Nanobody substitutions against a Pedobacter NEAT domain-containing protein

The starting design was a nanobody that lay across strands and loops of its target, a NEAT domain-containing protein from Pedobacter, using CDR2, CDR3 and part of its framework. All structures and binding effects here came from computation, not measurement.

Target sequence: MQKHIIYILIITFLSACSYGTYEMNKGPLNIATKASYNVTYKVLASSSATVTFTDESGNQKTLENISGEWEKSINIKSGQKVQFTVDSKDKQLASVLVDQKPISTIDKTNKTAHYSLSFVLP

Starting nanobody: QWQLVESGGGLVQAGGSLRLSCTASGFPVNRYLMGWYRQTAGNEREWVAFIFPDGDTLYADSVKGRFTISRDNAKNTVYLQMNSLKPEDTAVYYCATADPELAFILSWGQGTPVTVSS

The two are predicted to dock like this:
């Protein structure tokens, strides 16, 4: 199985902050069309993280002060754009599954300070 | 068949130290996210630490500065050095394997109990 890791370099002009960044827009997923899909958001953060995700109604919801393991599984309707963002002061792991299958495939680890993934449920 | 076998748990006084070991078979520990979880009675397993394939580490806030995860690729073994132990660290400690790209736990060990007395 071949996996790809995409890095977007964040440039800061005043500090020696070193942030890893992952951003990916996959567009419409290449999966069977259904009325709704089970979407599972996962986060592992050593310290306070801000998590923004698309809820079951298609609205963005933001949770602050997430630490340790966090997971949310919801059903989202066909045609919806899903956006998932995780930000913290330190590195974290984040992933998204649709119907129990990961939709982000990376050759390297996703330990970043900023993670952003978007796609459309067909 | 993938297996994880933990050892090194026991009874220790508060302020003391223990070193846990987790020996893997069926896969190389440096290809996966390897780590430790712990569980107290009546609660879900709580993440403690991970070591990444590239050797970087990540710790739960409650153990930072006291616990160190490491590995020995030749022995296919992951370690958890636990210093400055507190009664709150009392738990069954489980070794775990995760695929970093999938963020799933792929395998669990059987657990090694740690008791920290005051």
């Amino acid at each position: 199985m071949q996996k790809h890791i995409i890095y977007i370099l964040i440039i800061t002009f005043l500090s020696a902050c070193s942030y890893g960044t992952y951003e990916m827009n996959k567009g419409p997923l290449n999966i069977a069309t259904k009325a709704s899909y089970n979407v599972t958001y996962k986060v592992l953060a050593s310290s306070s993280a801000t998590v923004t995700f698309t809820d079951e109604s298609g609205n963005q919801k933001t949770l602050e002060n997430i630490s340790g393991e966090w997971e949310k599984s919801i059903n989202i309707k066909s045609g919806q754009k899903v956006q998932f963002t995780v930000d913290s002061k330190d590195k974290q792991l984040a992933s998204v599954l649709v119907d129990q299958k990961p939709i982000s495939t990376i050759d390297k680890t996703n330990k970043t300070a900023h993670y952003s993934l978007s796609f459309v449920l067909p | 068949q993938w297996q994880l076998v933990e050892s090194g748990g026991g009874l220790v006084q508060a302020g003391g130290s223990l070193r846990l070991s987790c020996t893997a078979s069926g896969f190389p520990v440096n290809r996966y996210l390897m780590g430790w979880y712990r569980q107290t009675a009546g609660n879900e397993r709580e993440w403690v630490a991970f070591i990444f394939p590239d050797g970087d580490t990540l710790y739960a806030d409650s153990v930072k500065g006291r616990f160190t995860i490491s590995r020995d690729n030749a022995k296919n073994t992951v370690y958890l050095q636990m210093n400055s132990l507190k009664p709150e660290d009392t738990a069954v400690y489980y070794c775990a394997t995760a695929d970093p790209e999938l963020a799933f736990i792929l395998s669990w060990g059987q657990g090694t109990p740690v008791t920290v007395s005051s």

Numbering is sequential along each chain and follows no antibody scheme. The nanobody's Trp47, Phe50 and Leu58 gathered around target Leu44, while its Asp54 and Asp56 formed salt bridges with target lysines. CDR3 reached target Lys42, Leu97, Pro102 and Ile106. Each mutant was made from the best design so far, initially this one.

The first mutant combined Phe52Gln and Leu58Tyr in CDR2. Phe52 had rested against target Leu93 and Lys111, and Leu58 against target Leu44, Ser46 and Lys91. The model said the pair greatly weakened the interface, and it was dropped. No reliable pose emerged, though losing a hydrophobic ring at 52 and adding bulk at 58 could both have hurt.

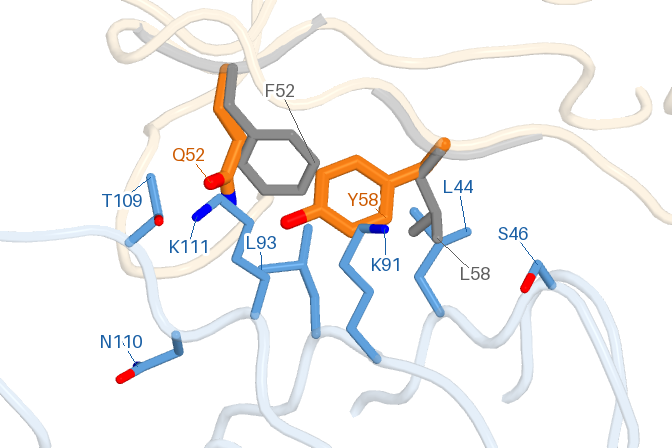
Leu58Tyr and Phe52Gln overlaid on the earlier pose near target Leu44, Lys91, Leu93 and Lys111, with old side chains gray, new ones orange and target residues blue. Throughout, dashed lines are the polar contacts of just the one model drawn; the text goes by what most predictions agree on, which may be fewer bonds.

Tyr59Val replaced a CDR2 residue that only grazed target Ser46. The mutant was predicted to bind about as strongly as the start and was not kept. Val59 hydrogen-bonded to that serine through its backbone, which needs no particular side chain.

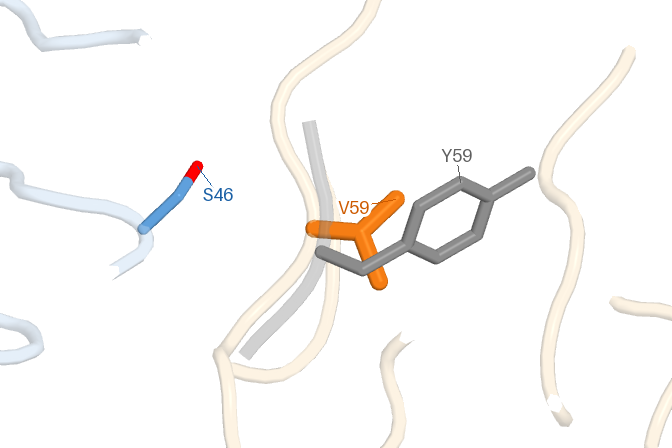
Tyr59Val beside target Ser46.

Asp56Glu, Leu58Gln and Phe104Glu came together. Asp56 had paired with target Lys91 and Lys111, Leu58 had covered the patch around target Leu44, and Phe104 in CDR3 had touched target Lys42 and Leu97. The complex was computed to be less stable, so the start stood. The nanobody could not be placed with confidence; making two hydrophobic contact residues polar is one possible cause.

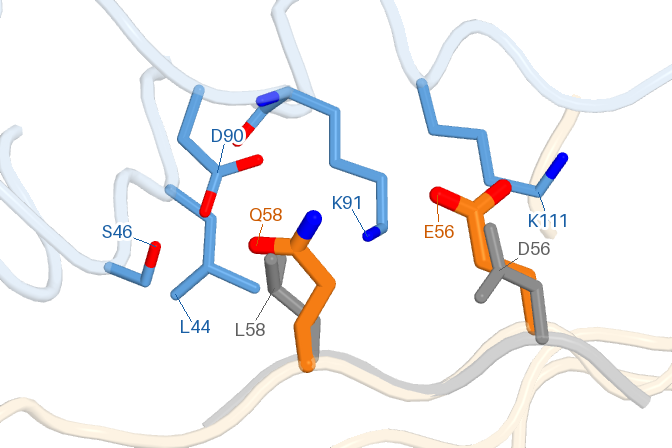
Leu58Gln and Asp56Glu overlaid on the earlier pose near target Leu44, Lys91 and Lys111.

Leu58Ile alone reshaped the side chain lying on target Leu44, Ser46 and Lys91. The model indicated a stronger interface, and this became the best design so far. Ile58 touched the same residues, so the contacts did not explain the gain. Branching nearer the backbone may have seated the same hydrophobic bulk more snugly.

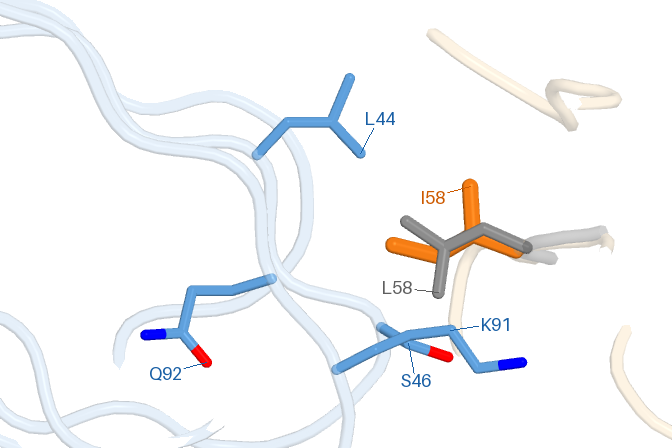
Leu58Ile among target Leu44, Ser46, Lys91 and Gln92.

Pro53Glu, at a CDR2 position without lasting target contact, was paired with Ile58Leu, at the patch just described. Predicted binding was far weaker than for the best design so far, and Ile58 stayed. There was no dependable pose. The reversion presumably cost something, and the proline may also have been holding the loop in shape.

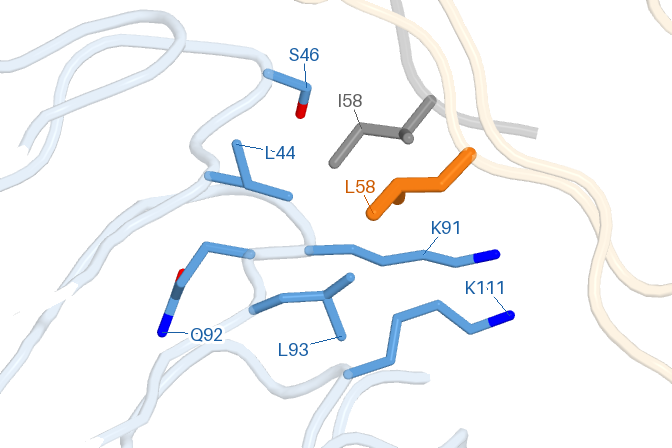
Ile58Leu near target Leu44, Ser46 and Lys91.

Arg31Glu reversed a charge in CDR1 that had no regular partner on the target. The modelled complex was about equally stable, and the substitution was left behind. Glu31 found no partner either, which probably explains the indifference, although a few contacts shifted around the nanobody's Trp47 and Ile58.

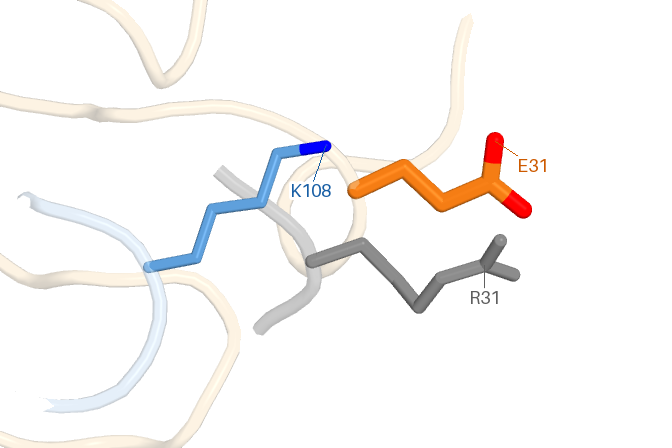
Arg31Glu with target Lys108.

The next mutant carried Tyr32Arg, Thr57Leu and Ile58Thr. Tyr32 in CDR1 had made no consistent contact, the Thr57 backbone had hydrogen-bonded to target Lys91, and Ile58 had lain against target Leu44, Ser46 and Lys91. The model gave a much weaker interface, and the set was discarded. Without a trustworthy pose the cause was uncertain, but threonine keeps isoleucine's branching while giving up hydrophobic surface that may have mattered.

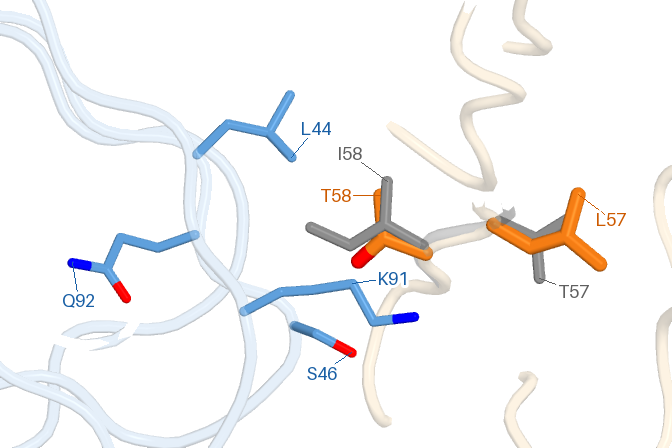
Ile58Thr and Thr57Leu overlaid on the earlier pose near target Leu44, Ser46 and Lys91.

Leu102Lys, Ala103Leu and Phe104Glu rewrote a stretch of CDR3. In the best design so far, Leu102 touched target Leu44 and Leu93, the Ala103 backbone bonded to target Lys42, and Phe104 brushed target Lys42, Leu97 and Gln100. The mutant was predicted to bind far more strongly, and all three were carried forward.

Leu103 kept the backbone bond and nestled against target Lys42, Leu93, Ala94 and Ser95. Lys102 lay along target Leu97 and Pro102, hydrogen-bonded to the backbone of target Gln100, and used its own backbone to bond to target Lys42. Glu104 hardly engaged. Leucine probably covered strand surface beyond alanine's reach, while lysine offered a nonpolar stem with a polar tip, but their contributions were not separated.

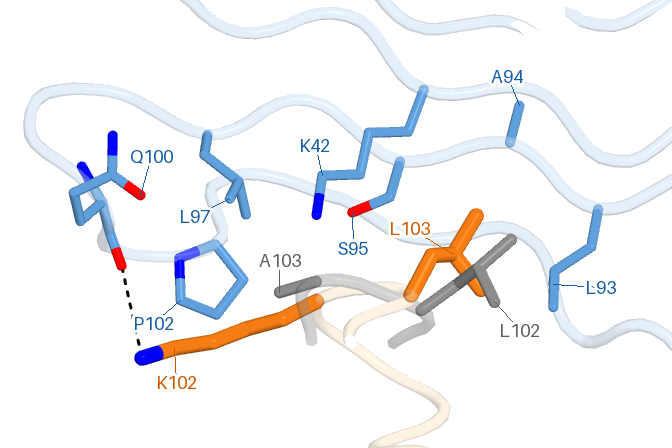
Leu102Lys and Ala103Leu near target Lys42, Leu93, Ser95, Leu97 and Gln100, with the old nanobody overlaid on the new pose.

Phe50Leu and Asp56Phe altered CDR2, where Phe50 had touched target Leu44 and Asp56 had formed a salt bridge with target Lys91. The computed complex was much less stable, and neither was kept. Leu50 still reached target Leu44, and Phe56 leaned on target Leu93, Lys108 and Asn110. That packing apparently could not make up for the lost charge pair, the smaller side chain at 50, or both.

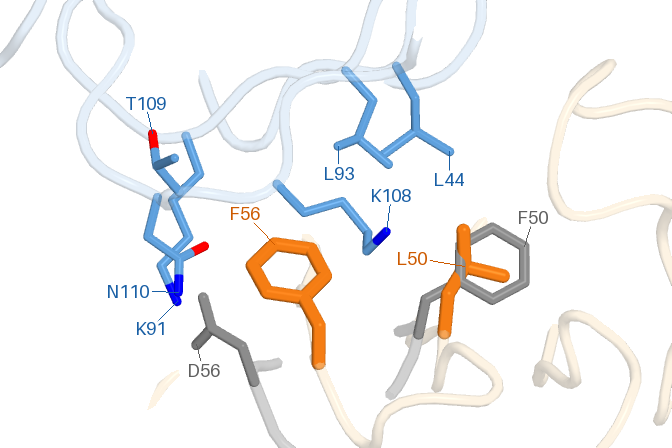
Asp56Phe and Phe50Leu near target Leu44, Lys91, Leu93 and Asn110.

Lys102Phe and Leu103Gly replaced the CDR3 residues that bonded to target Lys42 and spanned the surface from target Leu93 to Pro102. The model said the interface weakened greatly, and the pair was rejected. The nanobody shifted, leaving Phe102 on target Pro102 and Gly103 just brushing target Ile106. CDR2 gained salt bridges to target Lys111, but these seemingly did not offset the loosened CDR3.

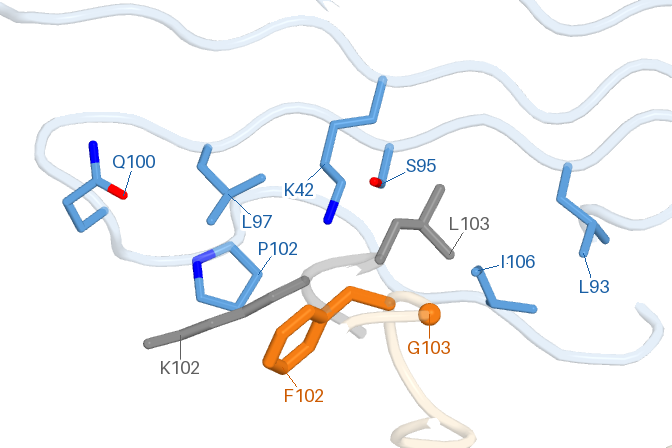
Lys102Phe and Leu103Gly near target Lys42, Leu93, Pro102 and Ile106.

Pro28Thr in CDR1 came with Phe52Leu. Pro28 had no persistent contact, while Phe52 by now rested on target Leu93 and Lys108. The mutant was expected to bind more strongly and became the best design so far. Thr28 stayed out of the interface, Leu52 met target Asn110, and the nanobody's Leu33 now reached target Leu93. A smaller residue at 52 may have let the loops settle closer, though an indirect effect of Thr28 was not excluded.

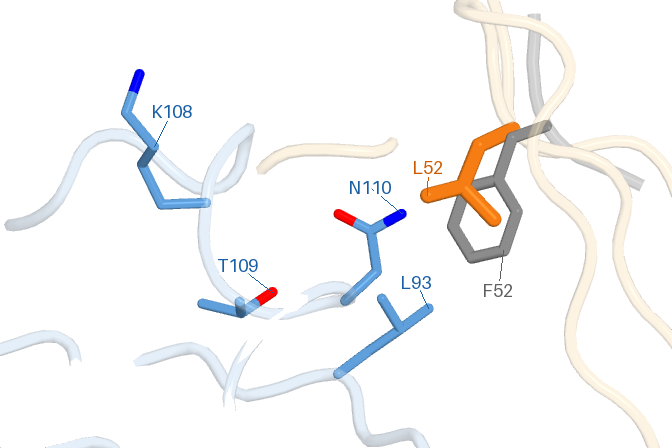
Phe52Leu near target Leu93, Lys108 and Asn110.

Phe50Leu, Leu52Asn and Glu104Lys changed residues that had touched, respectively, target Leu44, Asn110 and, faintly, Lys42. The predicted complex was less stable, and the set was dropped. Leu50 and Lys104 kept those contacts and Asn52 hydrogen-bonded to target Asp107, but Asp56 lost its salt bridge to target Lys91 and Lys102 its bond to target Gln100. Those indirect losses may have outweighed the new bond.

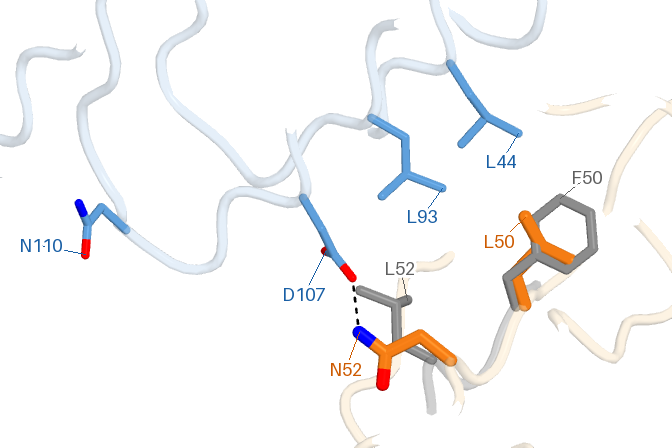
Leu52Asn and Phe50Leu near target Leu44, Asp107 and Asn110.

Ile58Tyr put a ring where isoleucine now touched target Ser46, Lys91, Gln92 and Leu93. In the model this weakened the interface, so isoleucine remained. Tyr58 kept all of these except the serine, and Leu52 displaced Leu33 as a partner of target Leu93. The ring probably fitted this spot less well than a compact aliphatic group.

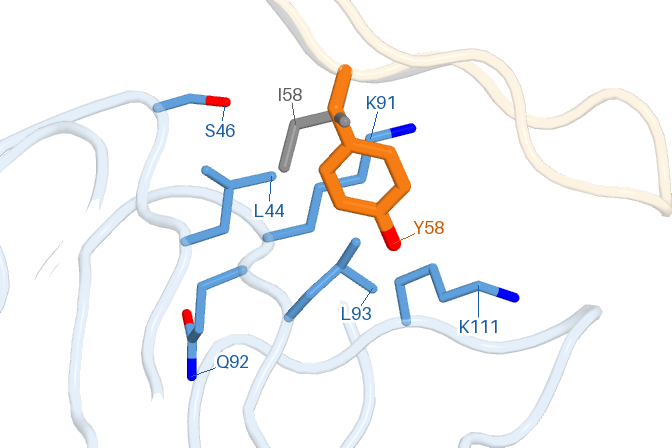
Ile58Tyr among target Ser46, Lys91, Gln92 and Leu93.

Asp56Gln, Ile58Trp and Lys102Glu involved both CDR2 and CDR3. Asp56 had bonded to target Lys91, Asn110 and Lys111, Ile58 had sat between target Ser46 and Leu93, and Lys102 had engaged target Lys42, Leu97, Gln100 and Pro102. Computed binding was far weaker, and nothing was retained. No convincing pose was found, but glutamine cannot form salt bridges, tryptophan may have crowded its site, and glutamate lacks lysine's hydrogen-bond-donating tip.

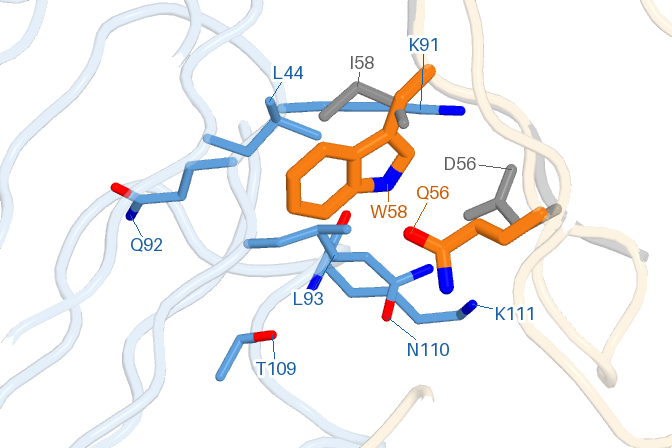
Ile58Trp and Asp56Gln overlaid on the earlier pose near target Lys91, Leu93, Asn110 and Lys111.

Leu103Ala was combined with Glu104Tyr. Leu103 had contacted target Lys42, Leu93, Ala94, Ser95 and Ile106, whereas Glu104 only skimmed that lysine. The modelled complex was far less stable, and the mutant was set aside. Its placement was uncertain, but the result was consistent with a need for leucine's bulk at 103.

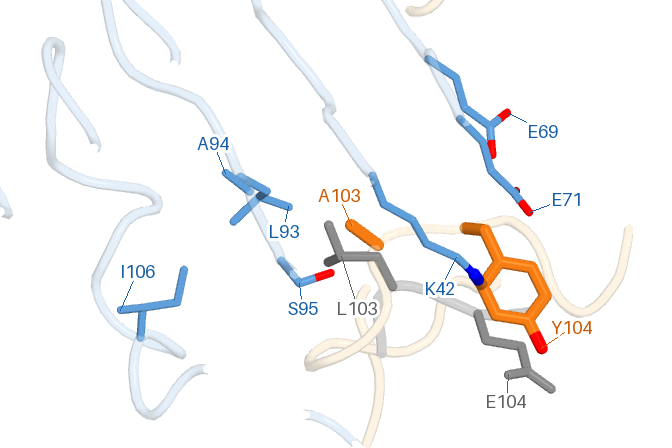
Leu103Ala and Glu104Tyr near target Lys42, Leu93, Ser95 and Ile106.

Ile58Met, Leu103Gly and Glu104Phe changed those same CDR3 residues along with the isoleucine beside target Ser46. The model predicted a much weaker interface, and none was kept. Met58 traded target Ser46 for Leu44, and Phe104 settled on target Lys42, Leu44 and Leu93. Gly103 scarcely made contact, however, and the backbone bonds from Glu101 and Lys102 to target Ser95 and Lys42 vanished. Flexible glycine may have unsettled the loop beyond what a neighbouring ring could repair.

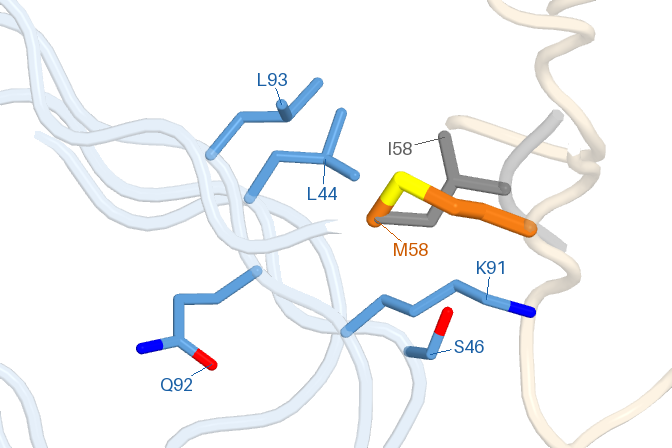
Ile58Met among target Leu44, Ser46, Lys91 and Leu93.

The best design overall carried Pro28Thr, Phe52Leu, Leu58Ile, Leu102Lys, Ala103Leu and Phe104Glu. It ranked far above the start and had a confidently predicted interface.

Final nanobody: QWQLVESGGGLVQAGGSLRLSCTASGFTVNRYLMGWYRQTAGNEREWVAFILPDGDTIYADSVKGRFTISRDNAKNTVYLQMNSLKPEDTAVYYCATADPEKLEILSWGQGTPVTVSS

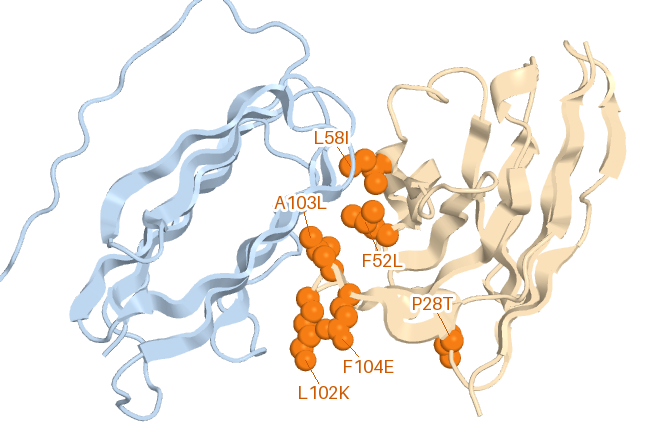
The whole final complex, with the target pale blue, the nanobody pale orange and side chains that differ from the start as orange spheres.

The predictions favored a CDR3 that laid its backbone against target Lys42 and Ser95, with leucine at 103 covering the strand around target Leu93 and lysine at 102 reaching target Gln100, although these were only ever changed in combination. In CDR2 they favored compact hydrophobic residues: isoleucine at 58, which beat leucine and tyrosine in single substitutions, and, less certainly, leucine at 52. The best design also kept Asp54 and Asp56 facing the target's lysines, Trp47 and Phe50 on target Leu44, and polar framework contacts from Tyr37, Asp61 and Lys64 to target Glu69, Ser46 and Asp90.

The substitutions at nanobody positions 31 and 59 mattered little, and 104 did not need a ring. What the predictions argued against, mostly through combined mutants, was shrinking 103 or 50, putting aromatic or polar residues at 58, making 52 polar, and giving up Pro53, Asp56 or Lys102.